Substitutions in an antibody Fv against Rheinheimera YfcL

The surface this antibody Fv covers on the YfcL protein from Rheinheimera is mostly helical, with a hydrophobic patch next to a polar cluster of glutamine, arginine and histidine, and several acidic side chains nearby.

The target sequence is: MQQTVDFISRCAAFFDDAVATASDDELFAQGYLRGHVDLAVGRLQLEDQPFSVSQIVLAVEDSLHSAIAAGELNDADAALVQQIWRHLSA

The starting Fv is: VH: EVQLVQSGAEVKKPGESLKISCKGSGYDIKSDTIGWVRQMPGKGLEWMGDILLKYSLITYSEKFKVQVTISADKSISTAYLQWSSLKASDTAMYYCAREKVKREGGQLVPTQYWGQGTLVTVSS VL: DIVMTQTPLSLSVTPGQPASISCRSSQSIEGFSFFSLLHWYLQKPGQSPQLLIYKITNDFSGVPDRFSGSGSGTDFTLKISRVEAEDVGVYYCSQFTTVPFTFGQGTKVEIK

Predicted structure:
């Protein structure tokens, strides 16, 4: 549980800092990813059971995979979202 | 055409510092992660770490994390690998590799473009 | 760290004959990464490595049809249906799923 709280906080800190420094054309990819992360965490928080970082990672990857397969992102934004998430979730 | 150009070969003595570079040109940096790979003489490939240039997000292999520093200057599309104090065991070929992603069958898949390599020789 | 074990480490092949290289991971590399489970690289003599197969089975652009990848879980295979002189070099499997990313030891493929 503490590991999960620390992970969520680290992601939030990254996203908050990125907003302060990003150009307008950079904001979309990180905001898009933040939306997927926040949704995954929120859904897990509504369950009756504790959850792990691995469950967050799996949920985010599932939702991003579906969205990218549906063509929601151009190639550049999809690549950037994927690369940001890889570094955050490592 | 994608090109990664690395700085030239280096001959150094133990204890000296070194910073080698990997520069891209004409590319969309939003999708770029630059990784560093070591190949010791006659040996295989070892991933050292990488950097997502846009956000300066750095990941190290634990093996290399205290031995090298990875950095970048995104204004000139350049990544760096740096030693504060070289050892003879650092003698190796060092490659940079740029991850570029393309869409295949509704999925994103990584592709890589490799620099030409920088030979670093550290000897007394 | 996930250890990638290649067999054989060296392979001498008559031109026109098939070749097969095995790669085994110390744990499953399925499931968690956009980057795919497993890649194959070729390093020709005096050259940088080049991507051959990504995500287990997919030929990279410009790679001849004679190269194919297969496998799942912890057991993966690269096949060359008909080895040509230009296929000489060292073949590496790699996993780019779990940090640190790791390569197999390499399989040196030679003609004859």
């Amino acid at each position: 549980m503490q590991q999960t709280v620390d992970f969520i906080s680290r992601c939030a800190a990254f996203f908050d800092d990125a907003v302060a420094t990003a150009s307008d054309d950079e904001l979309f990819a990180q905001g898009y990813l933040r939306g997927h992360v926040d949704l995954a965490v929120g859904r897990l928080q509504l369950e009756d059971q504790p959850f792990s970082v691995s469950q967050i990672v799996l949920a985010v990857e599932d939702s991003l995979h579906s969205a990218i397969a549906a063509g929601e992102l151009n190639d550049a934004d999809a690549a950037l979202v994927q690369q940001i998430w890889r570094h955050l979730s490592a | 055409e994608v090109q990664l150009v690395q700085s030239g070969a280096e001959v150094k003595k133990p204890g000296e510092s070194l910073k080698i570079s990997c520069k891209g040109s004409g590319y969309d940096i939003k999708s770029d992660t630059i990784g560093w790979v070591r190949q010791m003489p006659g040996k295989g490939l070892e991933w050292m770490g990488d950097i997502l240039l846009k956000y300066s997000l750095i990941t190290y292999s634990e093996k290399f994390k205290v031995q090298v520093t990875i950095s970048a200057d995104k204004s000139i599309s350049t990544a760096y690998l740096q030693w504060s104090s070289l050892k003879a065991s650092d003698t190796a070929m060092y490659y940079c590799a740029r991850e570029k992603v393309k869409r295949e069958g509704g999925q994103l898949v990584p592709t890589q473009y490799w620099g030409q390599g920088t030979l670093v020789t550290v000897s007394s | 760290d996930i250890v990638m074990t290649q067999t054989p480490l060296s392979l001498s092949v008559t031109p026109g004959q098939p070749a097969s290289i095995s790669c085994r991971s110390s744990q499953s590399i399925e499931g968690f990464s956009f980057f795919s489970l497993l890649h194959w690289y070729l390093q020709k003599p005096g050259q940088s490595p080049q991507l051959l197969i990504y995500k287990i089975t997919n030929d990279f652009s410009g790679v001849p049809d004679r190269f194919s990848g297969s496998g799942s879980g912890t057991d993966f295979t690269l096949k060359i249906s008909r080895v040509e002189a230009e296929d000489v070099g060292v073949y590496y499997c790699s996993q780019f799923t779990t940090v640190p990313f790791t390569f197999g030891q390499g399989t040196k493929v030679e003609i004859k």

Binder residues carry H: for the heavy chain or L: for the light chain, and target residues have no prefix. Numbering runs sequentially along each chain and follows no antibody scheme. All structures and outcomes here are computed predictions, and real binding may differ. Each mutant is made from, and compared with, the parent sequence, meaning the best design up to that point.

1. The first substitution is V to Q at position H:101, in CDR-H3, where the valine rests against A79. Predicted affinity is compromised, and the starting design remains the parent. The mutant cannot be placed on the target with confidence, so we can only infer that a longer, polar side chain suits the small nonpolar surface of A79 less well.

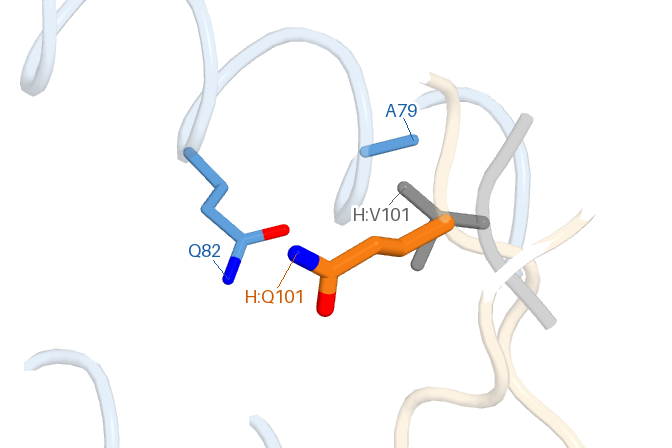
V to Q at position H:101 is laid onto the parent's pose near A79 and Q82, with the old side chain gray, the new one orange and target residues blue. Dashes in these pictures mark polar contacts in a single prediction; the description keeps to bonds found in a majority of the models.

2. This mutant combines R to Y at position H:103 with F to R at position L:32. In CDR-H3, H:R103 forms a salt bridge with D75 and a hydrogen bond to the L73 backbone; in CDR-L1, L:F32 lies against L58 and E61. With both in place, modelled binding is stronger, and the mutant becomes the parent sequence. H:Y103 covers I68, D75 and A78, while L:R32 touches V57, pairs with E61 and hydrogen-bonds to S89. Elsewhere, H:T33 takes over from H:D50 in bonding to H87, and H:V101 eases off A79. Either the ring's broad packing or the new charge pairing could explain the gain.

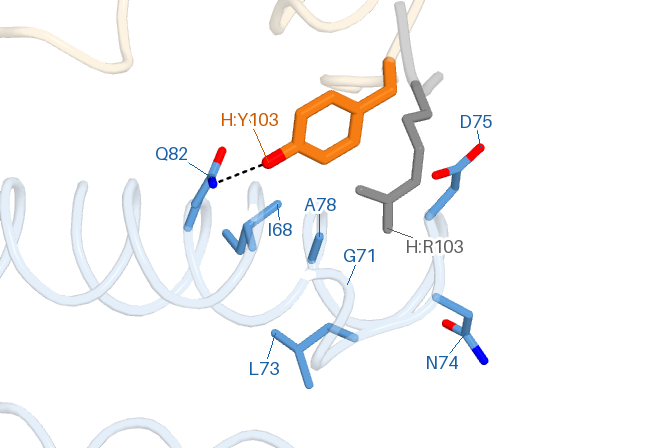
R to Y at position H:103 is shown with I68, L73, D75, A78 and their neighbours.

3. Here we have D to K at position H:50 and L to I at position H:57, both in CDR-H2, plus V to E at position H:101. H:D50 pairs with R86, H:L57 sits against F14, I84 and H87, and H:V101 only grazes A79 and Q83. Binding-wise, the mutant is predicted to be severely impaired, and it is dropped. No reliable complex emerges. A lysine facing R86 would turn attraction into repulsion, though the other substitutions may share the blame.

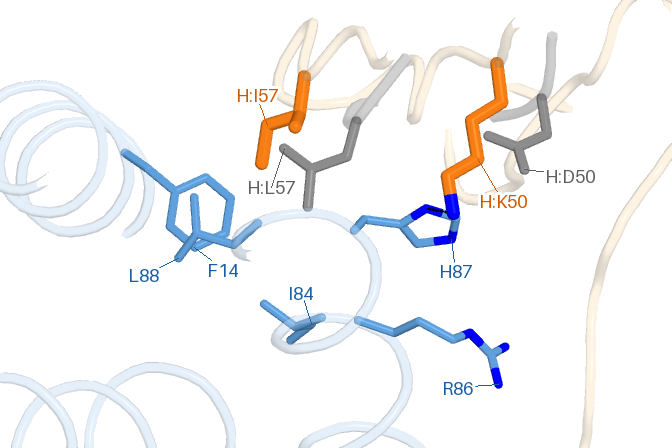
L to I at position H:57 and D to K at position H:50 appear with F14, I84, R86, H87 and L88.

4. T to I at position H:33 replaces a CDR-H1 threonine that hydrogen-bonds to Q83 and H87 and leans on the histidine. Given this substitution, the Fv will likely bind far worse, so the parent stands. The model finds no convincing placement. Isoleucine keeps the branching but is bulkier and has no hydroxyl, which suggests that this spot needs a small polar partner.

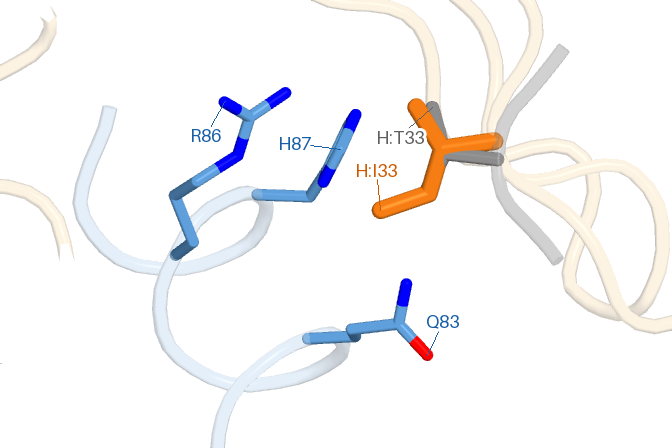
T to I at position H:33 is shown with Q83, R86 and H87.

5. The substitutions are Y to E at position H:103, R to Y at position L:32 and F to D at position L:35. The old residues contact, respectively, I68, D75 and A78; V57, E61 and S89; and R86. Predicted affinity is essentially unaltered, and none is kept. H:E103 touches only D75, L:D35 has no stable partner, and L:F34 leaves H65, but L:Y32 lies along E61 and D62 and hydrogen-bonds to the latter. Gains may offset losses, or these contacts may count for little.

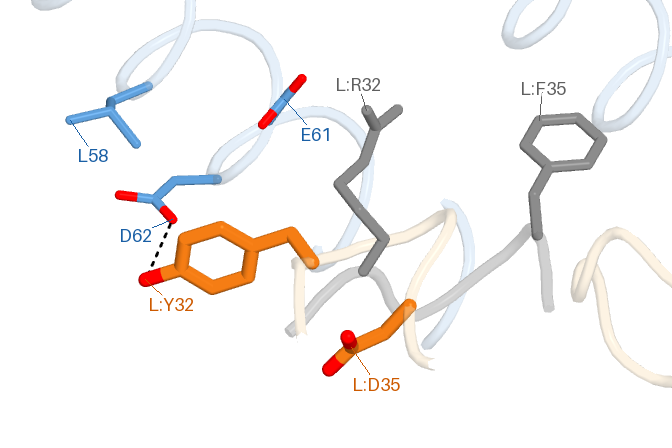
R to Y at position L:32 and F to D at position L:35 appear with L58, E61 and D62, the parent laid onto the mutant's pose.

6. L to V at position H:52 comes with Y to K at position H:103. The CDR-H2 leucine nestles among Q83, I84 and H87, and the tyrosine covers I68, D75 and A78. With these in place, computed binding is much weaker than for the parent sequence, which is retained. There is no trustworthy pose to inspect. Since H:103 has already accommodated arginine and glutamate, I suspect the shortened leucine, although that substitution is not isolated.

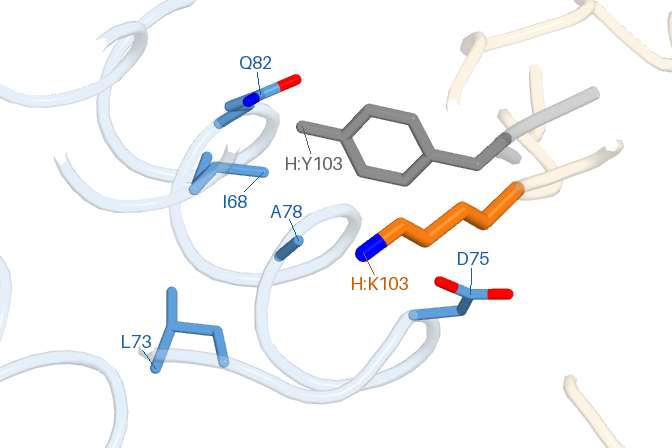
Y to K at position H:103 is laid onto the parent's pose beside I68, L73, D75, A78 and Q82.

7. T to D at position H:33 again replaces the threonine that bonds to Q83 and H87. In predicted binding, this mutant is improved, and it becomes the parent. H:D33 preserves those bonds and the packing against H87, and adds a salt bridge to R86, while H:L108 loses contact with Q82. A small carboxylate apparently does the hydroxyl's job and complements the arginine too, neither of which isoleucine can do.

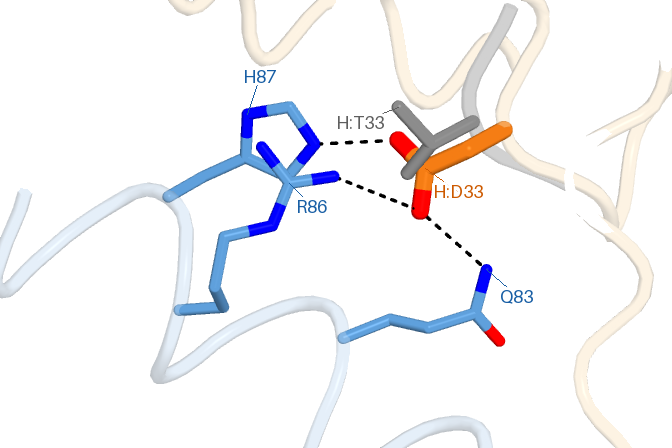
T to D at position H:33 is shown with Q83, R86 and H87.

8. This mutant carries T to L at position H:59, Y to T at position H:103 and R to Y at position L:32. In the parent, H:T59 of CDR-H2 hydrogen-bonds to H87, H:Y103 contacts I68, D75, A78 and Q82, and L:R32 now pairs with D62. So altered, the Fv will likely bind far worse, and the set is discarded. Its placement is uncertain. Tyrosine at L:32 is tolerated in mutant 5, so losing the H:59 hydroxyl or shrinking H:103 seems the likelier cause.

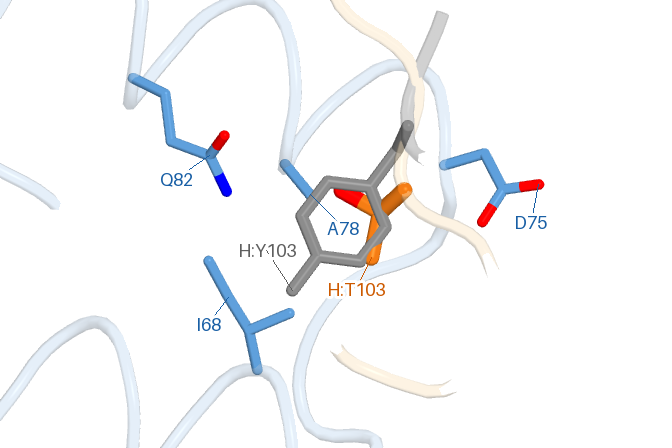
Y to T at position H:103 is shown with I68, D75, A78 and Q82.

9. Y to F at position H:55 removes a CDR-H2 hydroxyl. The tyrosine lies against F14, E26, Q30, L80 and I84 and hydrogen-bonds to the E26 backbone. Expected affinity is about the same, and the parent keeps its tyrosine. H:F55 holds on to F14, E26, L80 and I84, though the hydrogen bond and Q30 contact go, as does a salt bridge from H:K74 to E26. The ring seems to be what matters.

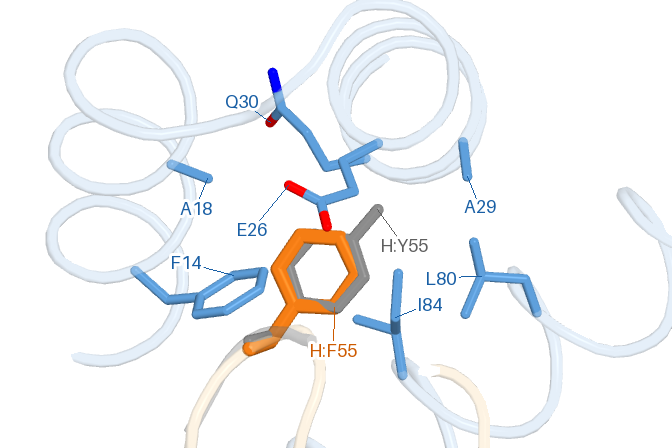
Y to F at position H:55 appears among F14, A18, E26, A29, Q30, L80 and I84.

10. Next come S to V at position H:31, D to I at position H:33 and F to G at position L:34. H:S31 brushes L80 and Q83, H:D33 engages Q83, R86 and H87, and L:F34 contacts E61, L64, H65 and Q82. With all three in place, predicted binding is far weaker, and the parent stays. No dependable pose results. Isoleucine at H:33, damaging alone in mutant 4, could suffice as an explanation, and removing the L:34 ring may add to it.

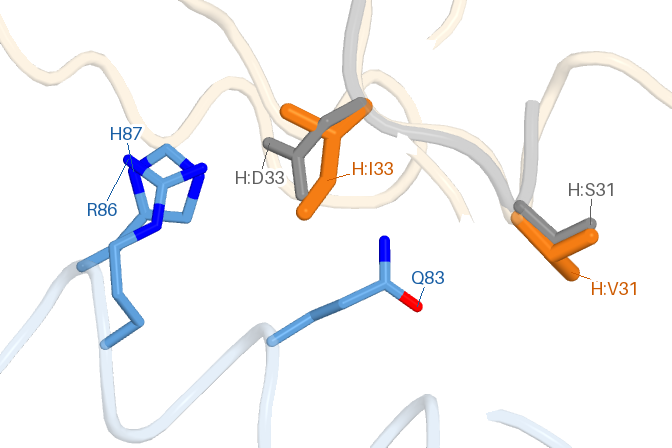
D to I at position H:33 and S to V at position H:31 are laid onto the parent's pose with Q83, R86 and H87.

11. This mutant has K to L at position H:54, Y to F at position H:55 and K to V at position H:102. H:K54 pairs with D25 and touches E26, H:Y55 occupies the patch around F14 and I84, and H:K102 has no lasting target contact. Modelled binding is improved, and all three are carried forward. H:L54 rests on E26 and L80, and H:F55 on F14, A18, E26, Q30 and I84, while H:Y103 leaves A78 and L:F35 leaves R86. Phenylalanine alone is neutral, so wider hydrophobic cover from leucine is a plausible reason, but H:V102 or a joint effect cannot be excluded.

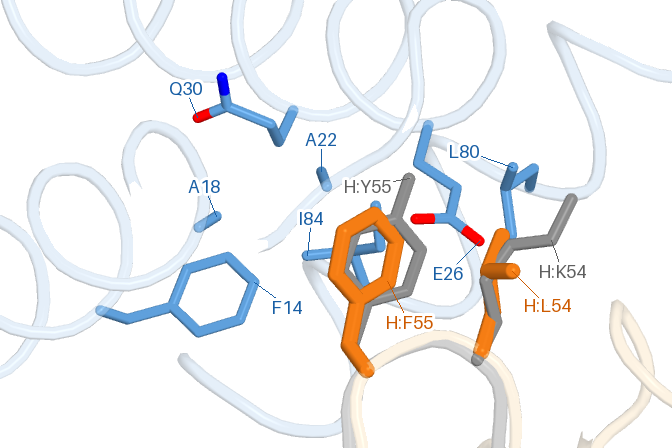
Y to F at position H:55 and K to L at position H:54 appear with F14, A18, A22, E26, Q30, L80 and I84.

12. The substitutions are S to V at position H:31, I to A at position H:58 and N to E at position L:58. H:S31 now makes a backbone hydrogen bond with Q83, H:I58 skims H87, and L:N58, in CDR-L2, has no regular partner. Given these, the Fv will likely bind much as before, and they are not adopted. The backbone bond persists, H:A58 still skims H87, L:E58 stays unengaged, and L:F35 regains R86. These side chains probably contribute little.

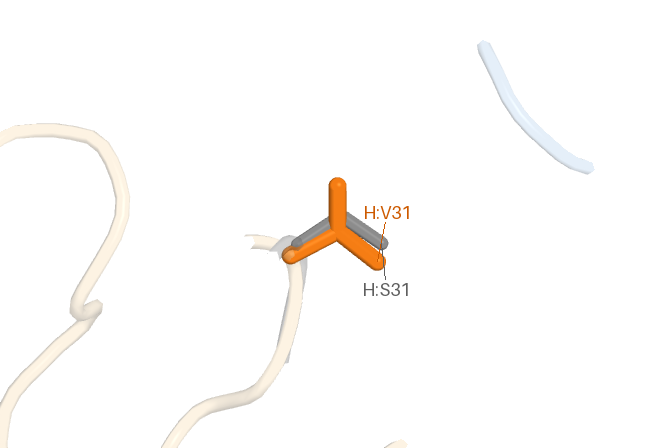
S to V at position H:31 is shown, with no target residue close enough to draw.

13. S to V at position H:31 is now paired with S to D at position L:33. The former serine bonds to Q83 through the backbone, and the latter, in CDR-L1, makes no persistent contact. Computed affinity is roughly unaltered, so the parent remains. H:V31 keeps the bond, presumably because it needs no particular side chain, and L:D33 finds no partner. H:Y103 gains contact with A78 and a hydrogen bond to Q82, without evident benefit.

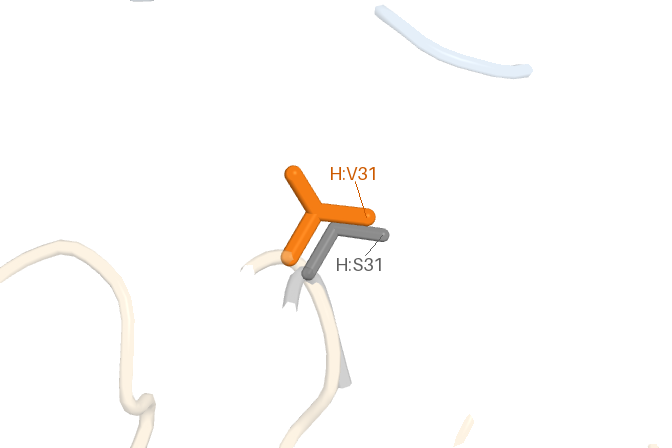
S to V at position H:31 appears without any target residue in drawing range.

14. I to A at position H:58 is combined with F to I at position L:35. The isoleucine only just reaches H87, and the phenylalanine has no stable contact in this parent. With both in place, expected binding is about that of the parent sequence, which is kept. Neither replacement engages the target any further. L:F34 loses H65 and Q82, suggesting that those contacts are dispensable here.

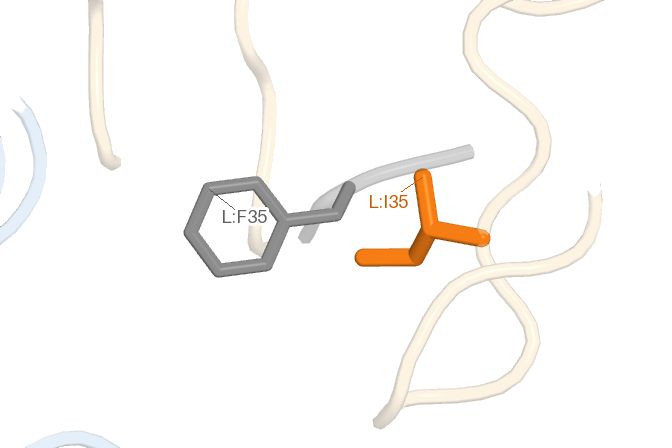
F to I at position L:35 is shown with the parent laid onto the mutant's pose and no target residue near enough to draw.

15. I to A at position H:58 is made alone, trimming the CDR-H2 residue that grazes H87. Binding-wise, the prediction is essentially unchanged, and the substitution is left out. Alanine makes the same glancing contact, and L:F35 returns to R86. The isoleucine's bulk appears to add little at the interface.

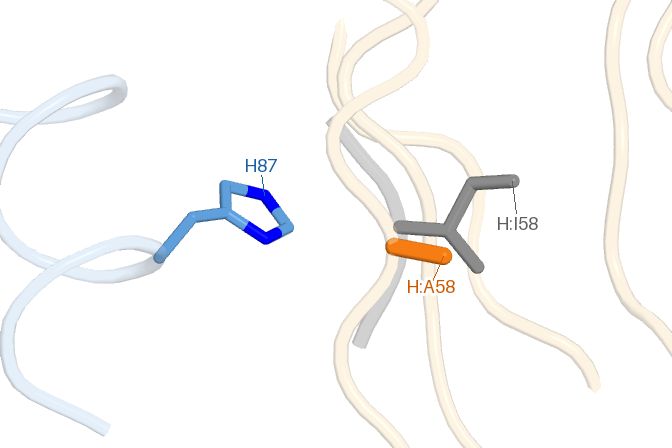
I to A at position H:58 is shown beside H87.

16. S to V at position H:31 is also made alone, at the residue whose backbone bonds to Q83. Given valine here, the Fv will likely bind no differently, and serine stays. This time the bond is absent and H:V31 merely brushes L80, so even the backbone interaction seems minor.

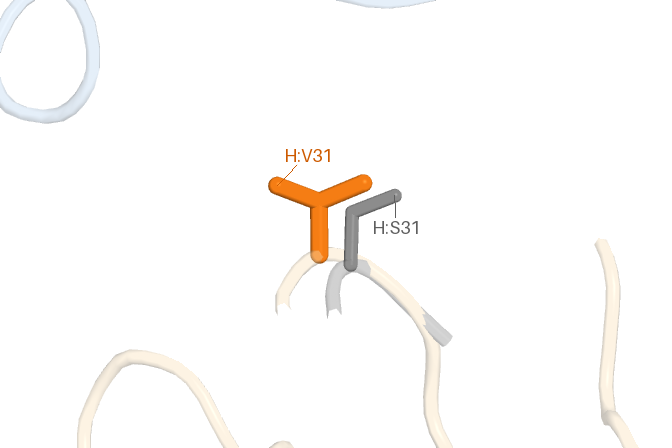
S to V at position H:31 is drawn alone, as no target residue is close enough.

17. T to Q at position L:98 changes a CDR-L3 residue with no consistent target contact. Predicted affinity is about the same, and the parent is retained. L:F35 picks up R86 again, but the glutamine itself finds no steady partner, which probably explains the indifference.

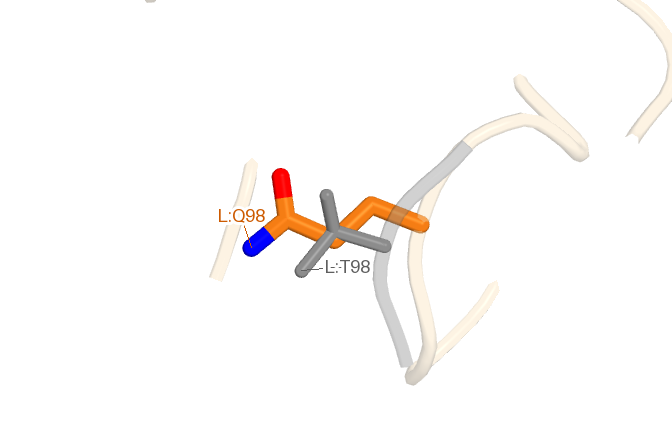
T to Q at position L:98 is shown, with no target residue near enough to include.

The best design overall is mutant 11, which has a confidently modelled interface and is predicted to bind far better than the start. It carries H:Y103 and L:R32 from mutant 2, H:D33 from mutant 7, and its own H:L54, H:F55 and H:V102.

Its sequence is: VH: EVQLVQSGAEVKKPGESLKISCKGSGYDIKSDDIGWVRQMPGKGLEWMGDILLLFSLITYSEKFKVQVTISADKSISTAYLQWSSLKASDTAMYYCAREKVVYEGGQLVPTQYWGQGTLVTVSS VL: DIVMTQTPLSLSVTPGQPASISCRSSQSIEGRSFFSLLHWYLQKPGQSPQLLIYKITNDFSGVPDRFSGSGSGTDFTLKISRVEAEDVGVYYCSQFTTVPFTFGQGTKVEIK

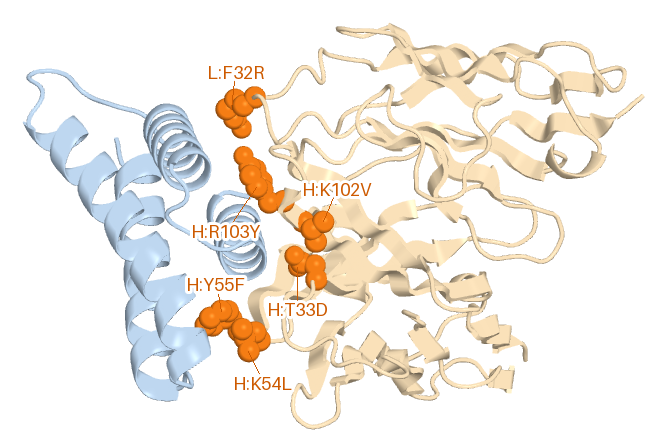
The whole final complex has the target in pale blue and the binder in pale orange, with side chains that differ from the start as orange spheres.

The predictions favor a binder that meets Q83, R86 and H87 with polar and acidic side chains. Aspartate at H:33 is the only improvement traced to a single substitution; alongside it, H:D50 and H:E99 pair with R86, H:T59 bonds to H87, and L:F101 lies against the arginine. Over the neighbouring patch of F14, A18, L80 and I84, they favor a hydrophobic CDR-H2, with leucines at H:52, H:54 and H:57 and an aromatic ring at H:55 that needs no hydroxyl.

The remaining surface appears more forgiving. Tyrosine at H:103 covers I68 and D75, and H:L108 and L:F34 meet Q82, but L:R32 is not among the final contacts. The substitutions tried at H:31, H:58, L:33, L:35, L:58 and L:98 can be accommodated with little predicted effect.

The clearest things to avoid are isoleucine at H:33 and, less severely, glutamine at H:101. On the weaker evidence of combined substitutions, the predictions also disfavor a positive charge at H:50, a shorter side chain at H:52 and a nonpolar one at H:59.